Stepwise replacements in an antibody against YmgB/AriR

The target is the biofilm development protein YmgB/AriR from an unclassified Enterobacter.

Target sequence: MENNAALPSHSYQNHLYALEAEKQIISDITRELRKIKSFVTNKDIILALIHCIEQEKDALRNDIYRRALEQVVQRTPDDI

Starting antibody Fv, with heavy (HC) and light (LC) chains each numbered sequentially: VH: EVQLLESGGGLVQPGGSLRLSCAVSGITVSSYNINWVRQAPGKGLEWIGIINIRGETYYATWAKGRFTISRDNSKNTVYLQMNSLRAEDTAVYYCARGGGYGSYYYYFDLWGQGTLVTVSS VL: DIQMTQSPSSVSASVGDRVTITCQSSPSVLFNLLSWYQQKPGKAPKLLIYEASTLQSGVPSRFSGSGSGTDFTLTISSLQPEDFATYYCGGVFLTVTGWTFGGGTKVEIK

This is the structural model for those sequences.
């Protein structure tokens, strides 16, 4: 029943890497949307992420899109 | 009542420059996104670039560096500065309103009549 | 890269005919932001349909748009003399700045 300290460290590193990829995807989408809209809303980013999810065939990249979508949904006010 | 009117077209030699104007009447130009679209003789439509309500400009990759869009709010006019012109830039140039106040998806609901630019020896 | 292919490039038709024009893209059009334009010789384009299927104000109801994603259709249910023109689709894509237009479809009198 040894070695449990190493497992949390490895999981933490993978989590940090995933957060950077999700953040980069949100940033990239926002930048592209700003080229065709004067003001980019969280709803716009949500819709663009859904668009990416529908087209993406690579399961790993698609999982990043889905987690990016969850992050944007969580920060979006419910009453909108 | 709302009108876009292009002017400044004409004959220009290769390597030359030309500034087109899009005079806007019936609306405040800074409240709308204004686009430039061109059409070579007998050919289809080609998007050039946009100036949005915040004054930010974006261009098709092929236009970037040679074409510059600007706006003069006091004259209610948008400009297209074209430099280093080539024969393939020969076209009718249109300005078009695309997306307005509060809406930004992006159809061109109002077009000017166009101005012809000919780049030839 | 972006491809926006209209079919057919031309069609000969008679008054009263049903005319169907297609626009096929690679990749998918962002948010179904696809528009249809009519252009007569020597004139500027005129917006007919936006957001794939929404009829612009003042456009006759014989015009309709359908489709999503990569495949879009403009239909003229009963061709009128004033409908002989060239038709263009135009769309927005997340991977390129601005608009991409199809090559056009010329509708001619038979």
């Amino acid at each position: 029943m040894e070695n449990n300290a190493a497992l949390p460290s490895h999981s933490y590193q993978n989590h940090l890497y995933a957060l950077e990829a999700e953040k980069q995807i949100i940033s990239d989408i926002t930048r592209e949307l700003r080229k065709i809209k004067s003001f980019v809303t969280n709803k716009d980013i949500i819709l663009a992420l859904i668009h990416c999810i529908e087209q993406e065939k690579d399961a790993l990249r698609n999982d990043i899109y889905r987690r990016a979508l969850e992050q944007v949904v969580q920060r979006t006010p419910d009453d909108i | 009542e709302v009108q876009l009117l292009e002017s400044g077209g004409g004959l220009v030699q290769p390597g030359g420059s030309l500034r087109l104007s899009c005079a806007v009447s019936g609306i405040t130009v800074s409240s709308y996104n204004i686009n430039w679209v061109r059409q070579a003789p007998g050919k289809g439509l080609e998007w050039i670039g946009i100036i949005n309500i915040r004054g930010e400009t974006y261009y098709a990759t092929w236009a970037k560096g040679r074409f510059t869009i600007s706006r003069d709010n006091s004259k209610n006019t948008v400009y297209l500065q074209m430099n280093s012109l080539r024969a393939e830039d020969t076209a009718v140039y249109y300005c078009a309103r695309g997306g307005g106040y509060g809406s930004y998806y992006y159809y061109f609901d109002l077009w000017g009549q166009g101005t012809l630019v000919t780049v030839s020896s | 890269d972006i491809q926006m292919t209209q079919s057919p490039s031309s069609v000969s038709a008679s008054v009263g005919d049903r005319v169907t024009i297609t626009c096929q893209s690679s990749p998918s059009v962002l948010f179904n932001l696809l528009s249809w334009y009519q252009q007569k010789p020597g004139k500027a384009p005129k917006l007919l349909i936006y957001e794939a299927s929404t009829l612009q104000s003042g456009v006759p109801s014989r015009f309709s748009g359908s489709g999503s994603g990569t495949d879009f259709t403009l239909t003229i249910s009963s061709l009128q003399p004033e409908d002989f023109a060239t038709y263009y689709c135009g769309g927005v894509f997340l991977t390129v700045t601005g608009w991409t237009f199809g090559g056009g479809t010329k509708v001619e009198i038979k």

All structures and binding effects described here are computed rather than measured.

The first step pairs HC Y58V in CDR-H2 with LC L30I in CDR-L1. HC Tyr58 rests against target Lys35, and LC Leu30 against target His51. After these replacements, the binder is predicted to bind more loosely than the starting design, which remains the reference. No reliable pose emerges. Both new side chains branch close to the backbone and may fit less well, but either could be responsible.

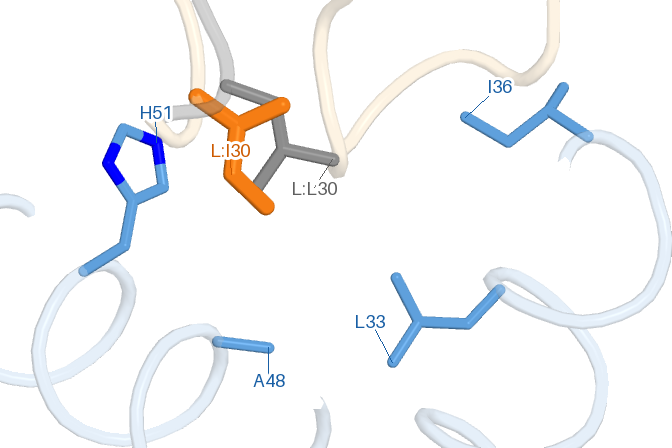
LC L30I with target Leu33, Ile36, Ala48 and His51, showing the old side chain in gray, the new one in orange and the target's residues in blue. The close-ups each come from a single predicted structure, whose polar contacts are dashed; the text counts only contacts that most of the models share.

LC S28H and LC L30Y alter two CDR-L1 contacts, the serine's hydrogen bond to target Gln55 and the leucine's packing on target His51. If both were made, predicted binding would be compromised. The complex cannot be modelled with confidence, so crowding by two new rings is only a guess.

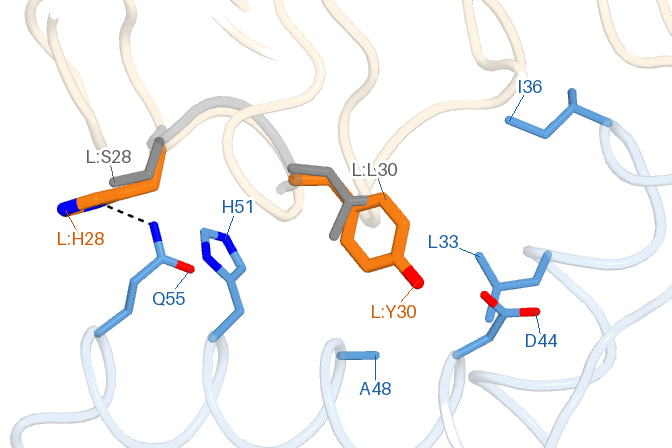
LC L30Y and S28H with target Leu33, Ile36, Asp44, Ala48, His51 and Gln55.

HC Y58I, on its own, swaps the ring lying against target Lys35 for a branched aliphatic group. With this variant, binding is expected to decrease relative to the reference. Its placement is uncertain, but the result suggests that hydrophobicity is not enough here. A tyrosine offers a broad face for a lysine's long side chain to lie on.

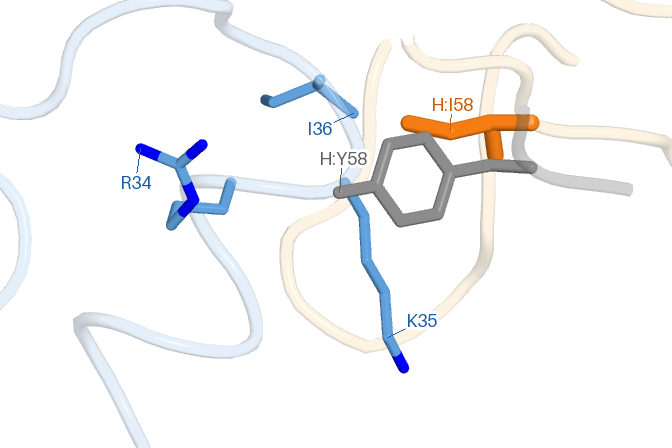
HC Y58I with target Arg34, Lys35 and Ile36.

HC N33K lengthens a CDR-H1 residue that only grazes target Ser38. Were the binder to take it on, the predicted result would be a loss of binding. There is no dependable structure to inspect, though a long, positive side chain may be unwelcome near the target's Arg34, Lys35 and Lys37.

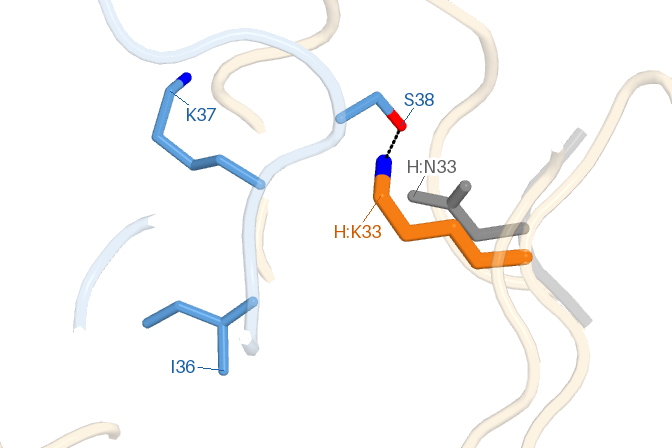
HC N33K with target Ile36, Lys37 and Ser38.

LC P27R replaces a CDR-L1 proline at the fringe of target Gln55. The variant is predicted to be about as good a binder as the reference, and is not kept. The arginine makes the same faint contact, suggesting a peripheral position, while LC Thr97 loses its packing on target Lys35.

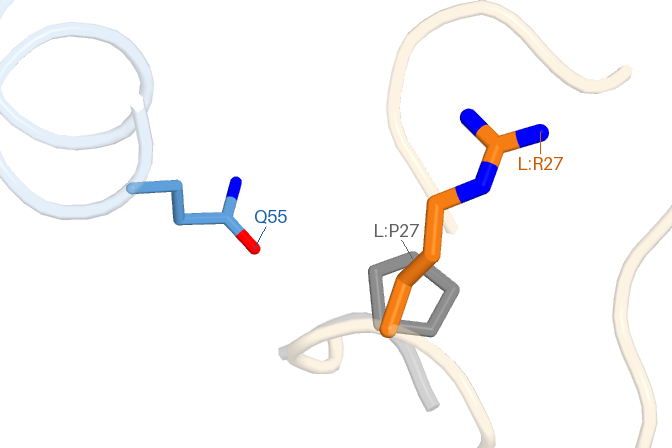
LC P27R with target Gln55.

HC Y58G removes the side chain that meets target Lys35. After this replacement, the binder is expected to bind more loosely, and no clear pose is found. Valine, isoleucine and glycine all lack the tyrosine's ring and reach, which may be what this contact needs.

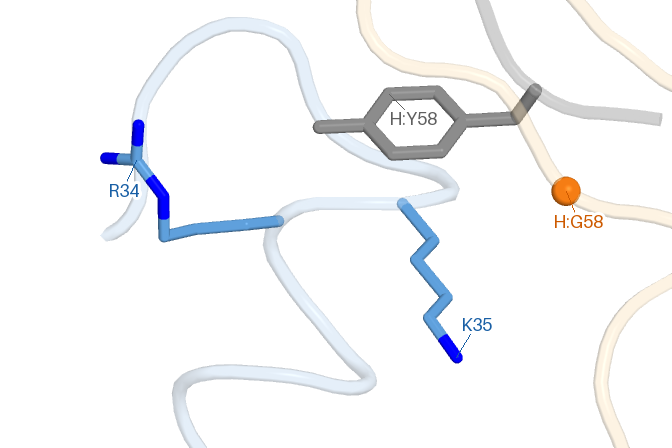
HC Y58G with target Arg34 and Lys35.

LC L30F changes the leucine on target His51, while LC L94V shortens a CDR-L3 leucine that brushes target Ile29, Glu32, Leu33 and Cys52. If this pair were introduced, modelled binding would suffer. With the pose unresolved, the contacts cannot say which replacement matters.

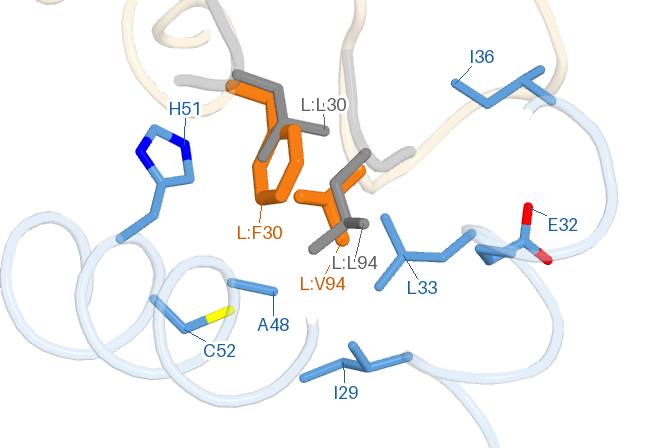
LC L30F and L94V with target Ile29, Glu32, Leu33, Ile36, Ala48, His51 and Cys52.

LC F31R puts a charge in place of the CDR-L1 ring that sits on target Leu33, Leu47 and Ala48. Binding is expected to fall below that of the reference. No trustworthy complex results, plausibly because this hydrophobic patch on the target's helices needs a nonpolar partner to cover it.

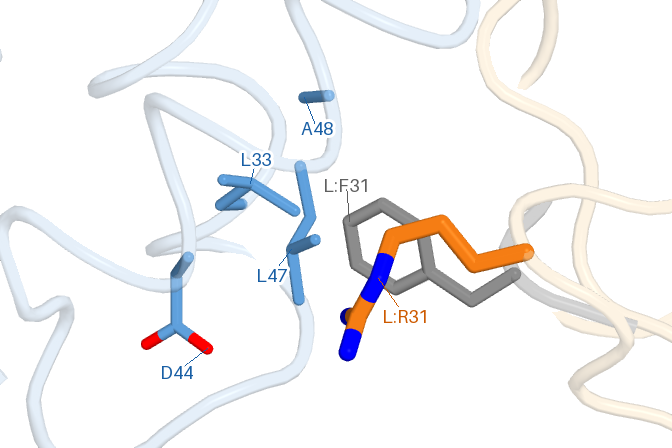
LC F31R with target Leu33, Asp44, Leu47 and Ala48.

HC N33G trims the asparagine at the edge of target Ser38, and HC Y101D replaces a CDR-H3 tyrosine with no lasting target contact. Were the binder to take on both, the predicted result would be an improvement in binding, so this becomes the reference.

Neither new residue holds a steady contact with the target. Instead, HC Tyr104 gains a hydrogen bond to target Lys37, and HC Tyr105 packs on target Ile36 and forms a backbone-to-backbone hydrogen bond with it. Less bulk may let CDR-H3 settle closer, and a negative charge may suit this basic stretch, but neither replacement can be credited alone.

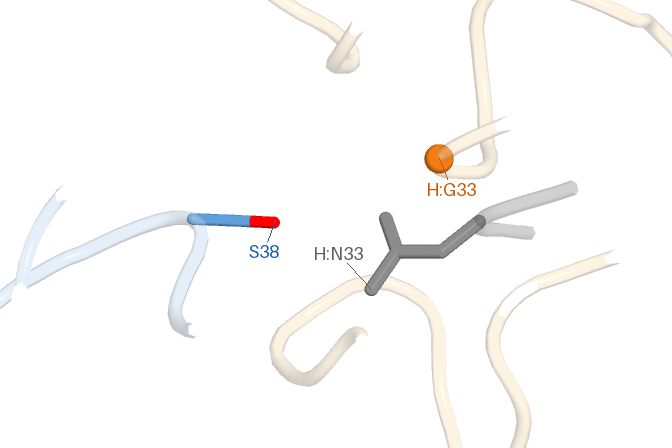
HC N33G with target Ser38.

LC P27R returns on this new background, where the proline still just reaches target Gln55. The variant is predicted to bind about as well as the reference, and is left behind. The arginine again only skims that glutamine, apparently too little to matter.

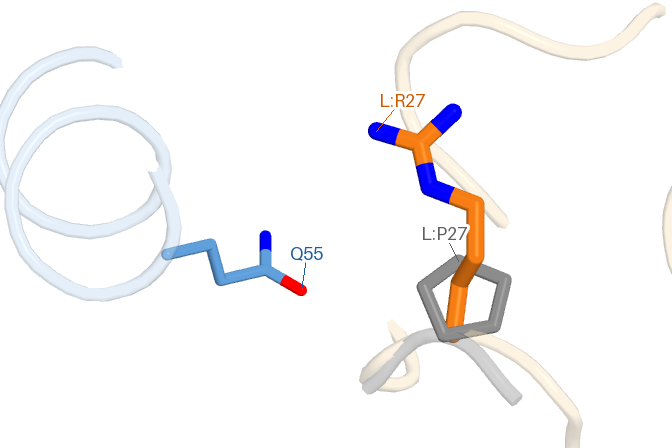
LC P27R with target Gln55.

The next step combines HC Y105R and LC S28T. HC Tyr105 lies along target Ile36, Lys37 and Ser38, with the backbone bond to Ile36 and a hydrogen bond to Ser38. LC Ser28 bonds to target Gln55 through its backbone. After these replacements, the binder is predicted to bind more loosely.

The threonine packs on target His51 and Gln55 and hydrogen-bonds to the latter, but the arginine has no stable contact. HC Tyr106 picks up packing on target Ile36 and Lys37, while HC Gly102, Ser103 and Tyr104 lose hydrogen bonds to the target's Lys37–Ser38 loop. Losing the tyrosine seems the likelier cause, though it is not isolated.

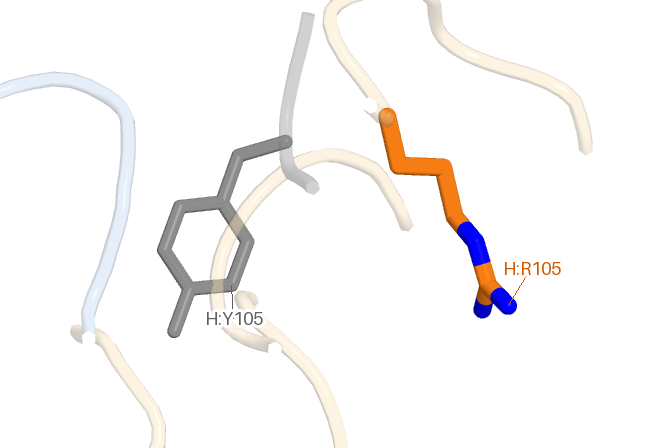
HC Y105R, with the old binder laid onto the new pose and no target residue near enough to draw.

LC S28R lengthens the serine whose backbone bonds to target Gln55. If it were made, predicted binding would be little changed, and the reference stands. The arginine keeps that bond, packs on the glutamine and adds a salt bridge to target Glu54. Exposed salt bridges often gain little over contact with water, which may be the case here.

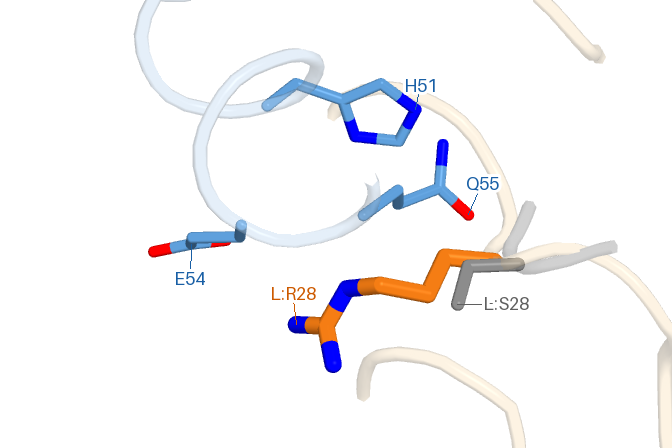
LC S28R with target His51, Glu54 and Gln55.

LC T97S takes a methyl group from a CDR-L3 threonine that both packs on and hydrogen-bonds to target Lys35. Binding is expected to stay roughly level, and the threonine is retained. The serine scarcely reaches the lysine, so this contact appears to be a minor one.

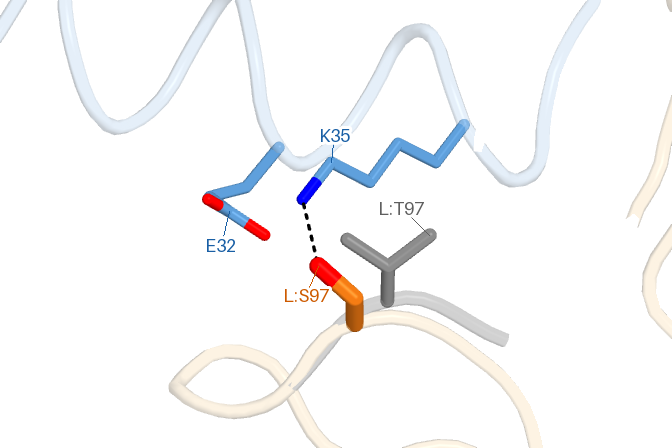
LC T97S with target Glu32 and Lys35.

HC R54E comes with LC F31G. HC Arg54, in CDR-H2, packs on target Arg34 and Ser38 and bonds to the Ser38 backbone, despite the like charge of Arg34. LC Phe31 covers target Leu33, Leu47 and Ala48. Were the binder to take on both, the predicted result would be a large loss of binding. No credible pose remains. The charge reversal looks attractive on paper, but the pair probably gives up anchors on two separate parts of the target.

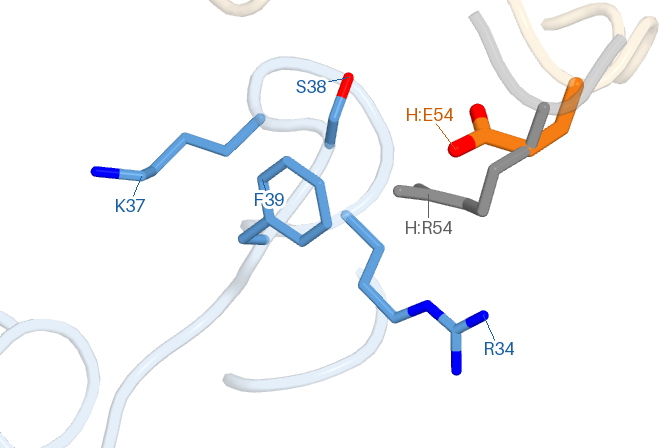
HC R54E with target Arg34, Lys37, Ser38 and Phe39.

HC Y105L replaces the tyrosine running along target Ile36 to Ser38, and LC L30Y the leucine on target His51. This variant is predicted to be a worse binder than the reference.

The new leucine keeps only packing on target Ile36, and HC Tyr104 loses its bond to target Lys37. The new tyrosine spreads over target Leu33, Ile36, Ala48 and His51, while LC Phe31 loses Leu33 and Ala48. HC Tyr106 and LC Leu94 gain some packing, evidently not enough. The light-chain ring may simply take its neighbor's place while CDR-H3 loses its grip.

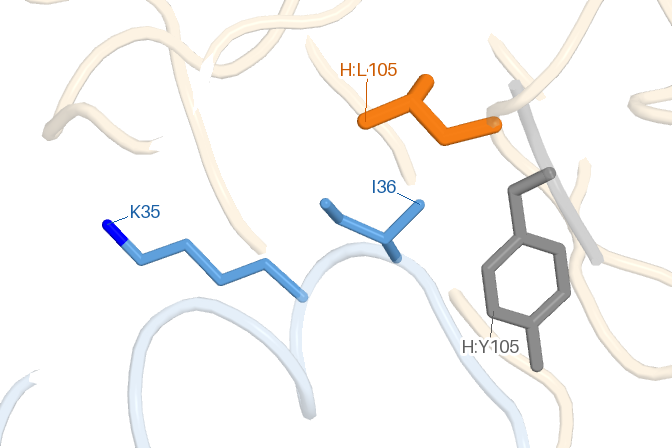
HC Y105L with target Lys35 and Ile36, the old binder laid onto the new pose.

LC W99P exchanges a CDR-L3 tryptophan that packs on target Ile36 for a compact proline. After this replacement, the binder is predicted to bind much more tightly, and it becomes the reference.

The proline has no persistent target contact, but CDR-H3 gains some. HC Asp101 hydrogen-bonds to target Ser38, HC Tyr104 packs on target Ile36, and HC Tyr105 on target Lys35. In exchange, HC Ile53 leaves target Phe39, and HC Ser103 and Tyr104 lose their bonds to target Ser38 and Lys37, respectively. The bulky tryptophan may have been obstructing a better fit, or the proline may favorably shape its own loop.

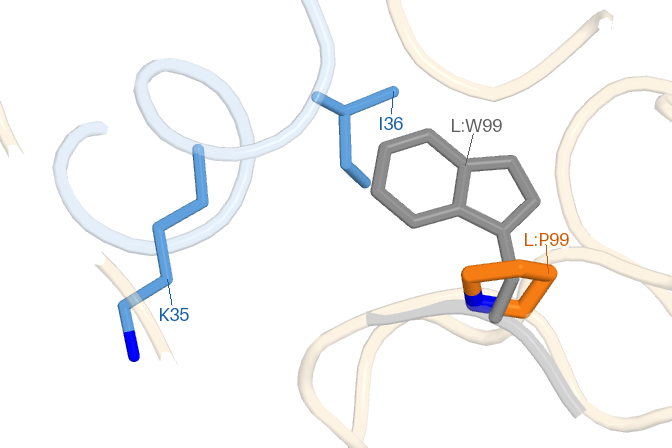
LC W99P with target Lys35 and Ile36.

HC Y104D and LC F31G remove two rings, one on target Ile36 and Lys37 and the other on target Leu33, Leu47 and Ala48. If both were made, computed binding would be compromised. The aspartate only brushes the tyrosine's old partners, and the glycine just grazes target His51. LC Leu30 gains target Ala48, but HC Asp101, HC Tyr106 and LC Ser28 lose hydrogen bonds to the target. A negative charge near the lysine apparently cannot make up for the combined loss of packing.

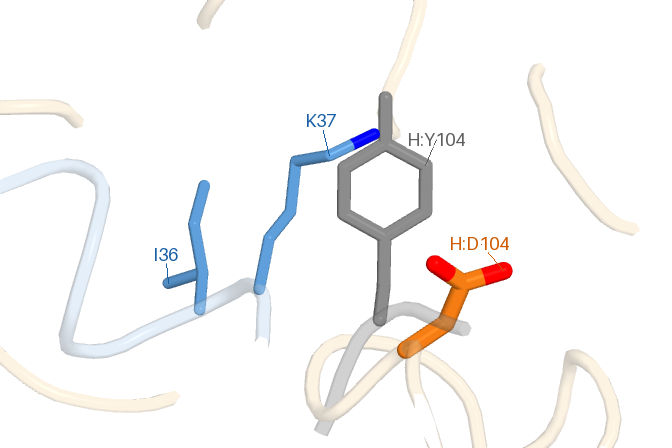
HC Y104D with target Ile36 and Lys37.

The best design overall carries HC N33G, HC Y101D and LC W99P. It has a confidently modelled interface and is predicted to bind far better than the start.

Its sequence is: VH: EVQLLESGGGLVQPGGSLRLSCAVSGITVSSYGINWVRQAPGKGLEWIGIINIRGETYYATWAKGRFTISRDNSKNTVYLQMNSLRAEDTAVYYCARGGGDGSYYYYFDLWGQGTLVTVSS VL: DIQMTQSPSSVSASVGDRVTITCQSSPSVLFNLLSWYQQKPGKAPKLLIYEASTLQSGVPSRFSGSGSGTDFTLTISSLQPEDFATYYCGGVFLTVTGPTFGGGTKVEIK

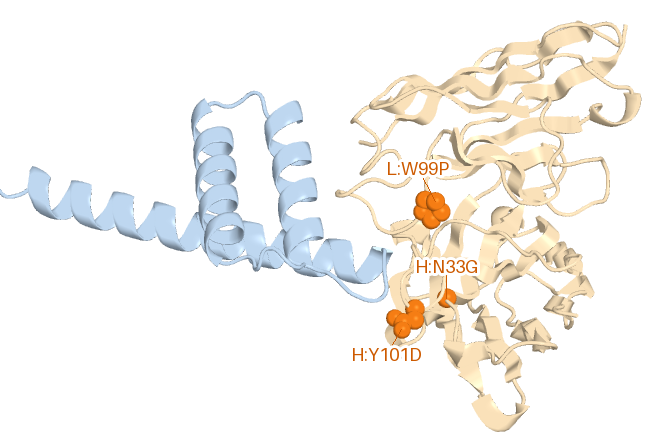
The whole final complex, with the target in pale blue, the binder in pale orange and side chains that differ from the start as orange spheres.

The predictions favor a binder that wraps the target's Arg34 to Ser38 stretch in aromatic rings and hydrogen bonds. HC Tyr58 lies on target Lys35, and HC Tyr104, Tyr105 and Tyr106 gather around target Ile36, which LC Val92 also touches. HC Arg54, Asp101 and Gly102 bond to target Ser38, and HC Glu56 forms a salt bridge with target Arg34. On the helical face, the predictions favor LC Phe31 over target Leu33, Leu47 and Ala48, with LC Leu30 on target His51, although that leucine is only ever changed alongside another residue.

Smaller side chains are favored at LC 99 and, as a pair, at HC 33 and 101, probably because they let CDR-H3 fit better. LC 27, 28 and 97 tolerate some change without predicted gain. The predictions argue against lysine at HC 33, against charge at LC 31, and against giving up the rings that lie on the target, even for a seemingly complementary charge.